# Substitutions in a minibinder against an adenylate kinase isoenzyme 6 homolog

The target is an adenylate kinase isoenzyme 6 homolog from Caryophyllales.

Target sequence, possibly one domain of the protein: MVRGKPNILITGTPGTGKTTFSSALAEATQLRHVNIGELVKEKNLHDGWDEEFDCHIINEDLVCDELENMMEAGGIIVDYHGCDFFPERWFDRVVVLQTDNSILYDRLSKRGYSGSKLSNNIECEIFQMLLEEAKESYQEDIVVAMKSDSIDDINKNVSDLTDWVASWCNNSAQSDNMRD

Starting binder sequence: SELRILIYEIVVILRELVEETFKDASSPKQKERKKVAMDLLDKMEDRASTEPEIKIVYYIIMVEIVFKILSN

Here is the predicted structure of the unmutated complex.
């Protein structure tokens, strides 16, 4: 099915500003922001609790079932710290936010991350694991990395993606007109 | 090889510095800072022992973060 508005995945290590960016982008483009972490909690899309990492164990099949209809309709910004279990066909753009390692440490420490949870996320960002996973899961031409160290970076990124959304929508409209 | 040995020596020195910096740590926040610093040093040592060719940029970044922990 051809959708009239694009779907965008916003991913990145915790602390890179995904939710702030996604919310601002949704406001600028009128796309709908879906925070997967909140969705899982609200709809009980999990297989229980992980005592070691103090979080819910996400049931990926349930998440995909919940999102299928809205992703087919289009116009969704998905905000999540992973990327590899979503159907590739859902997304027209995959954005990987990147944050300077020292800044990320400060942000995660202020959020109360500690122990192995903190150090594992810092290492994940050092190795750019989500960018590598995104490039393995999606066609490289839809994957883009964006710097997210400051509010100025977020504003620039919102502007860039807003322009991209407008361009995408114009191309979709032109394709429909030519078919007529 | 010489770079791998140097990394091990740096890790030893940094462990001693972390122990000294946090030797009187009693608050939960200070104990967590020590734990994070030691976890980073453990990851550096493990990677140095397993990767075939040392990629120095990783170790530079890890050392910078450890020093940031020590100076807070």
């Amino acid at each position: 099915m051809v959708r009239g508005k694009p779907n965008i995945l916003i991913t990145g290590t915790p602390g890179t500003g995904k939710t702030t960016f996604s919310s601002a982008l949704a406001e600028a483009t009128q796309l709908r922001h879906v925070n997967i972490g909140e969705l899982v909690k609200e709809k009980n899309l999990h297989d229980g609790w992980d005592e070691e990492f103090d979080c819910h164990i996400i049931n990926e099949d349930l998440v995909c079932d919940e999102l299928e209809n809205m992703m087919e309709a289009g116009g969704i910004i998905v905000d999540y710290h992973g990327c590899d279990f979503f159907p590739e066909r859902w997304f027209d753009r995959v954005v990987v936010l990147q944050t300077d390692n020292s800044i990320l440490y400060d942000r995660l420490s202020k959020r109360g991350y500690s122990g192995s949870k903190l150090s594992n996320n810092i290492e994940c960002e050092i190795f750019q694991m989500l960018l590598e996973e995104a490039k393995e899961s999606y066609q490289e031409d839809i994957v883009v990395a964006m710097k997210s160290d400051s509010i100025d970076d977020i504003n620039k990124n919102v502007s860039d993606l807003t322009d991209w959304v407008a361009s995408w929508c114009n191309n979709s409209a032109q394709s429909d007109n030519m078919r007529d | 090889s010489e770079l791998r040995i140097l990394i091990y020596e740096i890790v030893v020195i940094l462990r001693e510095l972390v122990e000294e910096t946090f030797k009187d740590a009693s608050s939960p926040k200070q104990k967590e800072r020590k734990k994070v610093a030691m976890d980073l040093l453990d990851k550096m040592e493990d990677r140095a022992s397993t990767e075939p060719e040392i990629k120095i940029v990783y170790y530079i970044i890890m050392v910078e973060i450890v020093f940031k922990i020590l100076s807070n």

All structures and binding outcomes here are computational predictions, and none comes from an experiment.

## Lys68Tyr

What happens when Lys68, in helix 3 of the starting binder, becomes tyrosine?

Prediction: The substitution is predicted to be beneficial. The starting design has no reliably modelled binding position, whereas in the mutant Tyr68 rests against target Ser102, Tyr105 and Asp106 and hydrogen-bonds to Asp106. A broad ring with a polar tip plausibly suits this partly aromatic, partly polar surface. This mutant becomes the parent, the design on which further substitutions are made and judged.

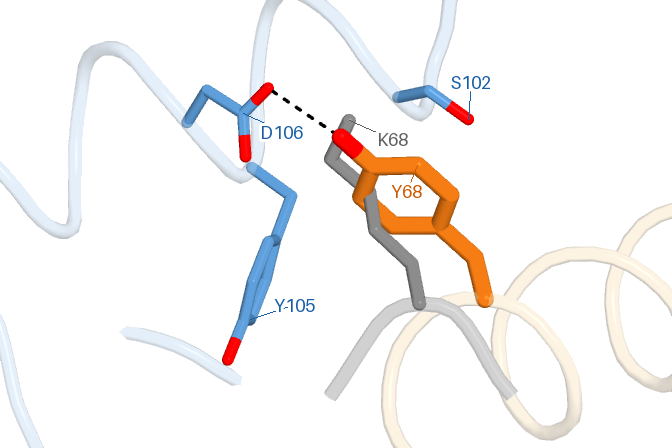
Lys68Tyr is shown with the old side chain in gray, the new one in orange, and target Ser102, Tyr105 and Asp106 in blue. Throughout, dashed lines are the polar contacts of just the one model drawn; the text goes by what most predictions agree on, which may be fewer bonds.

## Arg47Val

How does the binder fare with valine replacing Arg47 in helix 2?

Prediction: A deleterious effect is expected, so the parent stays. Arg47 forms a salt bridge with target Glu123 and lies against target Phe127, while the mutant cannot be placed with confidence. Valine has no charge to offer and probably lacks the reach as well.

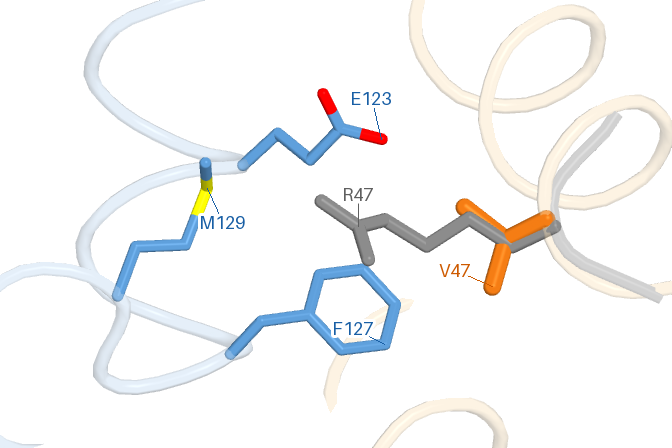
Arg47Val is laid onto the parent's pose beside target Glu123, Phe127 and Met129.

## Met62Asp

What follows from exchanging Met62, in binder helix 3, for aspartate?

Prediction: This is predicted to be strongly deleterious, and methionine is retained. Met62 touches target Ile126 in the parent, but no dependable complex emerges for the mutant. Placing a carboxylate beside that hydrophobic side chain likely costs it water without supplying a polar partner.

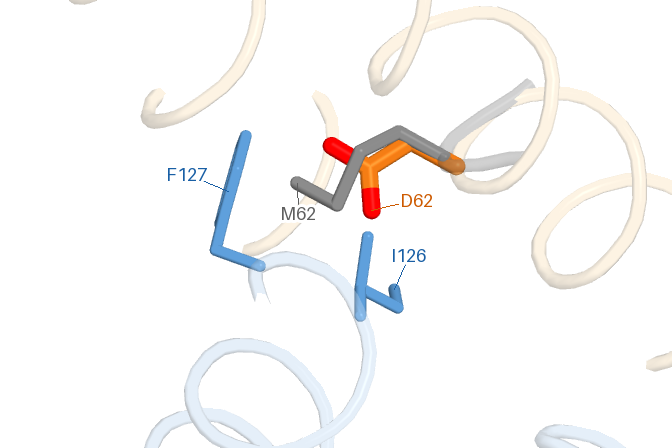
Met62Asp appears with target Ile126 and Phe127.

## Glu64Leu

What is the effect of leucine in place of Glu64 in binder helix 3?

Prediction: The computed effect is strongly deleterious, and Glu64 stays. The mutant has no convincing binding position, although Glu64 makes no consistent contact with the target in the parent. The contacts do not explain this result.

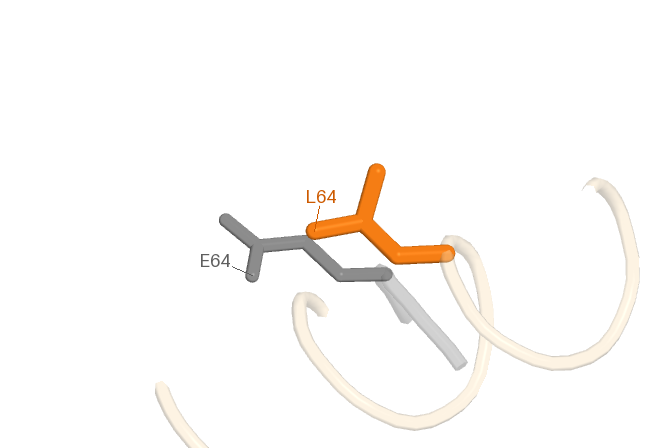
Glu64Leu is shown with no target residue near enough to draw.

## Ile69Glu

Suppose Ile69, near the end of binder helix 3, becomes glutamate. What changes?

Prediction: Glutamate is predicted to be deleterious and is not kept. The parent's Ile69 leans on target Tyr105, whereas the mutant's placement is uncertain. A nonpolar side chain is presumably a better neighbor for that ring than a negative charge.

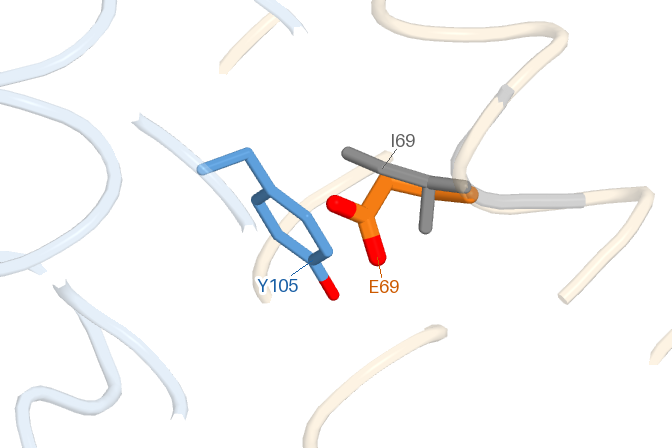
Ile69Glu is superimposed on the parent's pose next to target Tyr105.

## Tyr68Val

How does valine compare with tyrosine at position 68 of binder helix 3?

Prediction: It is expected to be strongly deleterious, so Tyr68 remains. Tyrosine spans target Ser102, Tyr105 and Asp106, but valine, like the original lysine, yields no reliable complex. Together these variants suggest that neither length nor hydrophobicity alone is enough, though they do not separate the ring's contribution from that of the hydrogen bond to Asp106.

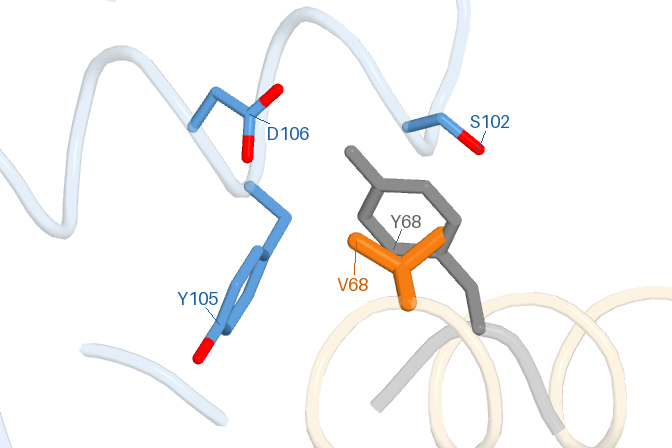
Tyr68Val is drawn with target Ser102, Tyr105 and Asp106.

## Lys43Met

What does methionine do in place of Lys43 in binder helix 2?

Prediction: The change is modelled as deleterious, leaving the parent as it is. Lys43 lies along target Ser119 and Asn120, hydrogen-bonds to Asn120 and forms a salt bridge with target Glu123. How the mutant would dock is unclear. Methionine is similarly long and flexible, so the missing charged amine is the likely cause.

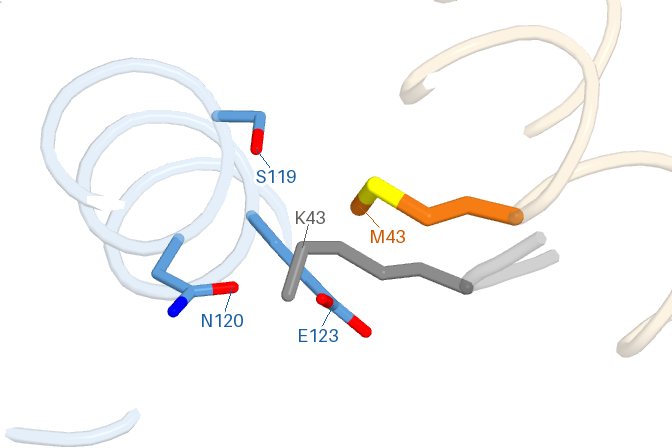
Lys43Met is shown beside target Ser119, Asn120 and Glu123.

## Glu32Asp

What comes of shortening Glu32, in binder helix 2, to aspartate?

Prediction: This substitution is predicted to be strongly beneficial, and it is carried forward. Both residues touch Ser114 and hydrogen-bond to the backbone of Gly115 in a target loop. New contacts appear elsewhere, between binder Val36 and target Gly115 and between binder Ile65 and target Ser102. Making the same bond with a shorter side chain may let the binder settle closer.

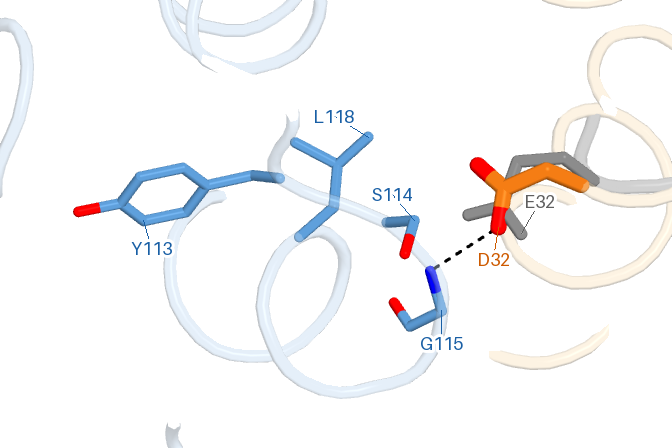
Glu32Asp appears with target Tyr113, Ser114, Gly115 and Leu118.

## Ile65Leu

How does the binder respond when Ile65 in helix 3 becomes its isomer, leucine?

Prediction: A strongly deleterious effect is computed, and isoleucine stays. Ile65 meets target Ser102 and Tyr105, while Leu65 meets target Ile122 instead. Binder Leu40 loses its own contact with Ile122, and binder Arg47 loses its salt bridge to target Glu123. Moving the side chain's branch point seems to disturb the fit of both binder helices.

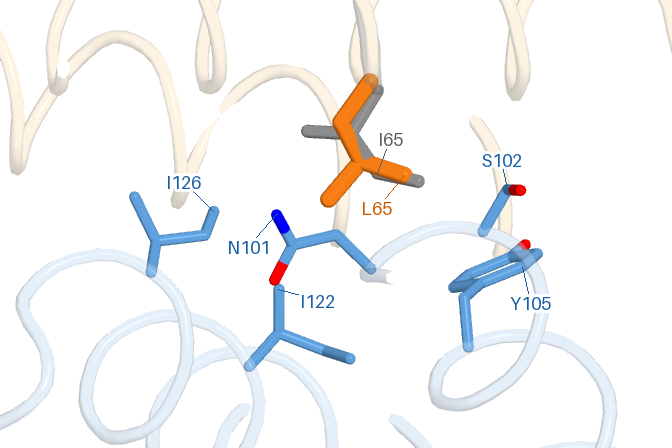
Ile65Leu is drawn among target Asn101, Ser102, Tyr105, Ile122 and Ile126.

## Tyr58Val

What results from putting valine at Tyr58 in binder helix 3?

Prediction: Valine is predicted to be deleterious, so the parent is unchanged. Tyr58 contacts both Ile126 and Phe127 of the target, but Val58 reaches only Phe127. The smaller side chain probably covers too little of this patch.

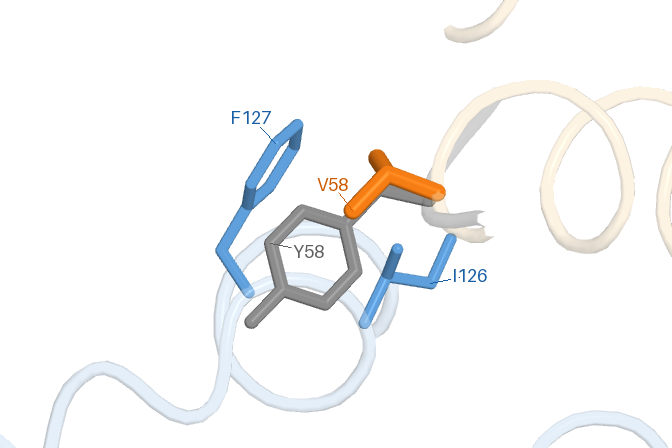
Tyr58Val is shown with target Ile126 and Phe127.

## Lys43Ala

What if Lys43 in binder helix 2 becomes alanine?

Prediction: The expected effect is deleterious, and lysine is kept. Alanine still touches target Glu123, but the salt bridge is gone, as are the contacts with target Ser119 and Asn120, including the hydrogen bond. Binder Val36 and Leu40 also part from target Gly115 and Ser119, respectively. As with methionine, the result points to a need for lysine's charged tip.

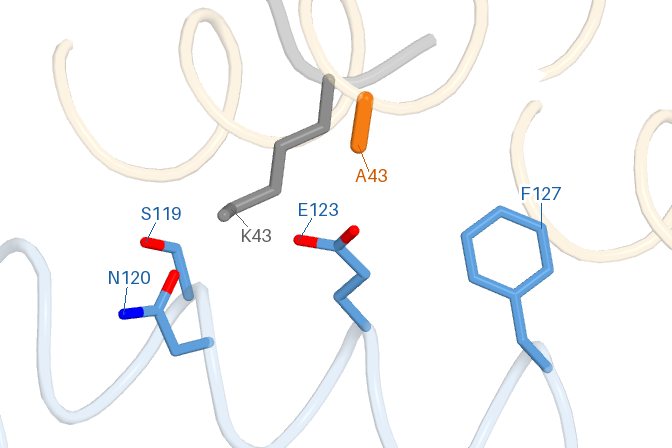
Lys43Ala appears beside target Ser119, Asn120, Glu123 and Phe127.

## Asp32Thr

How does threonine perform in place of Asp32 in binder helix 2?

Prediction: It is modelled as strongly deleterious, and Asp32 remains. Aspartate touches target Ser114 and bonds to the backbone of target Gly115, whereas the mutant has no trustworthy docked arrangement. Since glutamate also makes that bond, the loop appears to favor a carboxylate, preferably on a short side chain.

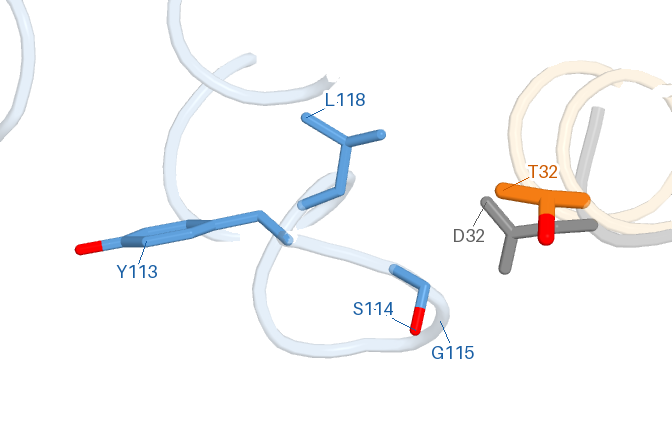
Asp32Thr is drawn with target Tyr113, Ser114, Gly115 and Leu118.

## Tyr58Arg

What happens with arginine replacing Tyr58 in binder helix 3?

Prediction: Arginine is predicted to be beneficial, and this mutant becomes the parent. Arg58 keeps the contacts with target Ile126 and Phe127, reaches target Gln128 and hydrogen-bonds to the backbone of Ile126. Binder Tyr59 also gains a contact with Phe127. Arginine's long stem may provide the coverage that valine lacks, while its tip adds a bond that tyrosine does not make.

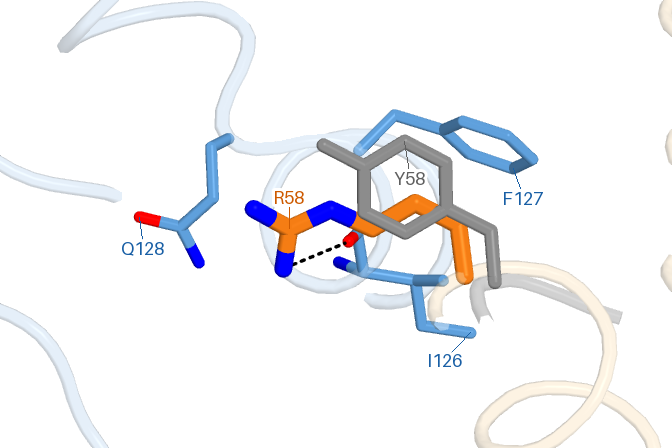
Tyr58Arg is shown with target Ile126, Phe127 and Gln128.

## Arg47Trp

What is the consequence of changing Arg47 in binder helix 2 to tryptophan?

Prediction: The computed outcome is deleterious, so arginine stays. Trp47 touches target Glu123, Ile126 and Phe127, with a hydrogen bond to Glu123 replacing the salt bridge. Meanwhile, binder Arg58 loses its backbone bond to Ile126 and its contact with target Gln128, and binder Tyr59 leaves Phe127. Both valine and tryptophan suggest that the positive charge matters, and the bulky ring may also displace its neighbors.

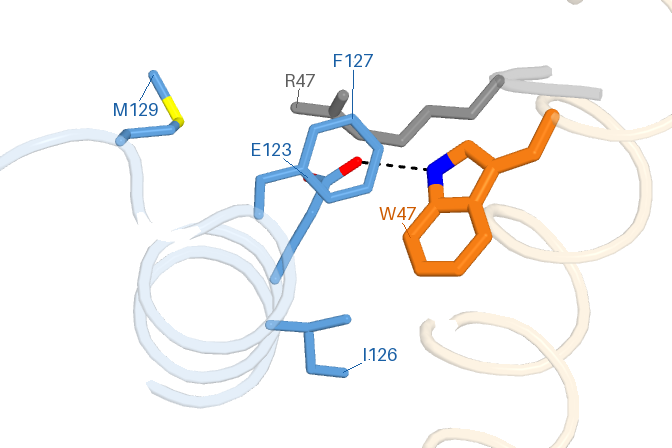
Arg47Trp appears among target Glu123, Ile126, Phe127 and Met129.

## Ile61Gln

How does the binder fare when Ile61 in helix 3 becomes glutamine?

Prediction: A beneficial effect is predicted, and Gln61 joins the parent. Isoleucine touches target Asn101 and Ile126, while glutamine touches only Ile126. However, binder Arg58 gains a hydrogen bond to target Gln128. The benefit may therefore be indirect, since glutamine's own contacts do not account for it.

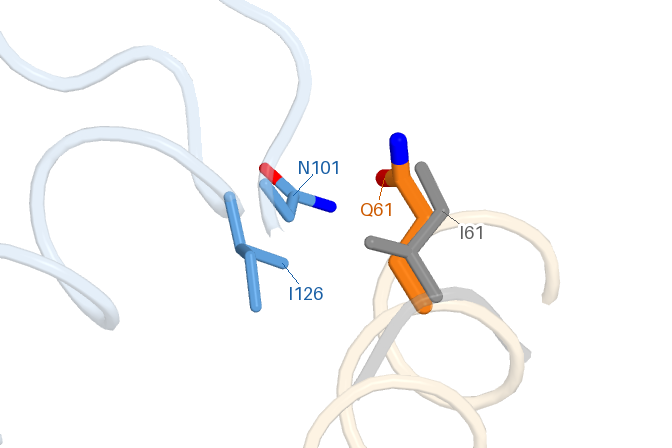
Ile61Gln is drawn beside target Asn101 and Ile126.

## Glu51Phe

What does phenylalanine do in place of Glu51, in a binder loop?

Prediction: The substitution is predicted to be about neutral and is not adopted. Glu51 only grazes target Phe127, and Phe51 makes no lasting contact with the target. This position probably lies too far toward the edge for the change to matter.

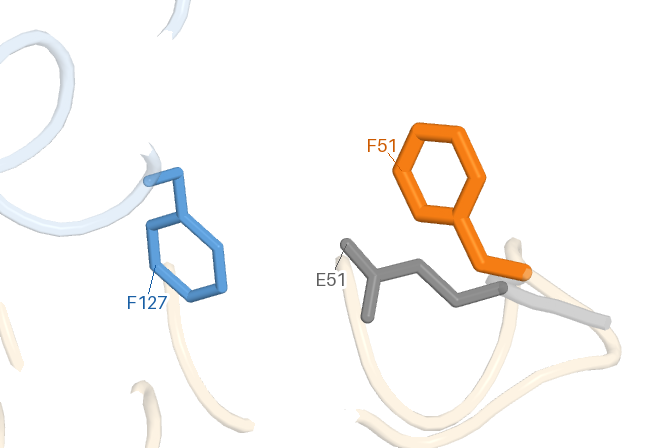
Glu51Phe is shown with target Phe127.

## Glu32Asp + Tyr58Arg + Ile61Gln + Lys68Tyr

The best design in the series carries these four substitutions. Together they are predicted to be strongly beneficial relative to the start, and the interface is modelled with confidence.

Final binder sequence: SELRILIYEIVVILRELVEETFKDASSPKQKDRKKVAMDLLDKMEDRASTEPEIKIVRYIQMVEIVFYILSN

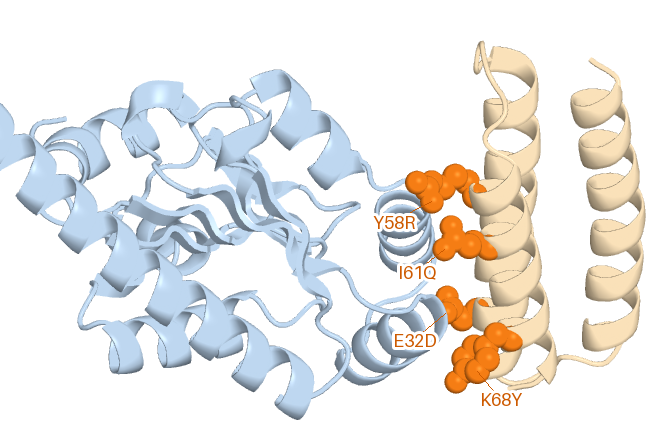
The whole final complex shows the target in pale blue and the binder in pale orange, with side chains that differ from the start as orange spheres.

## What the predictions favor for this target

On binder helix 2, the predictions favor specific polar partners: a short carboxylate at 32 for the backbone of target Gly115, lysine at 43 for target Asn120 and Glu123, and arginine at 47 for target Glu123 and Phe127. Binder Lys35, Val36, Asp39 and Leu40 also contact the target, but their preferences are untested.

On binder helix 3, they favor a nonpolar center of Met62, Ile65 and Ile69, which together cover target Tyr105, Ile122, Ile126 and Phe127. At either end are side chains that both pack and hydrogen-bond: arginine at 58 for target Ile126 and Gln128, and tyrosine at 68 for target Asp106. Glutamine is preferred to isoleucine at 61.

The predictions argue against removing the binder's charges at 32, 43 or 47, placing acids at 62 or 69, and shrinking 58 or 68 to valine. They also disfavor leucine at 64, for reasons the interface does not reveal, and at 65, where isoleucine's shape appears to count as well as its hydrophobicity.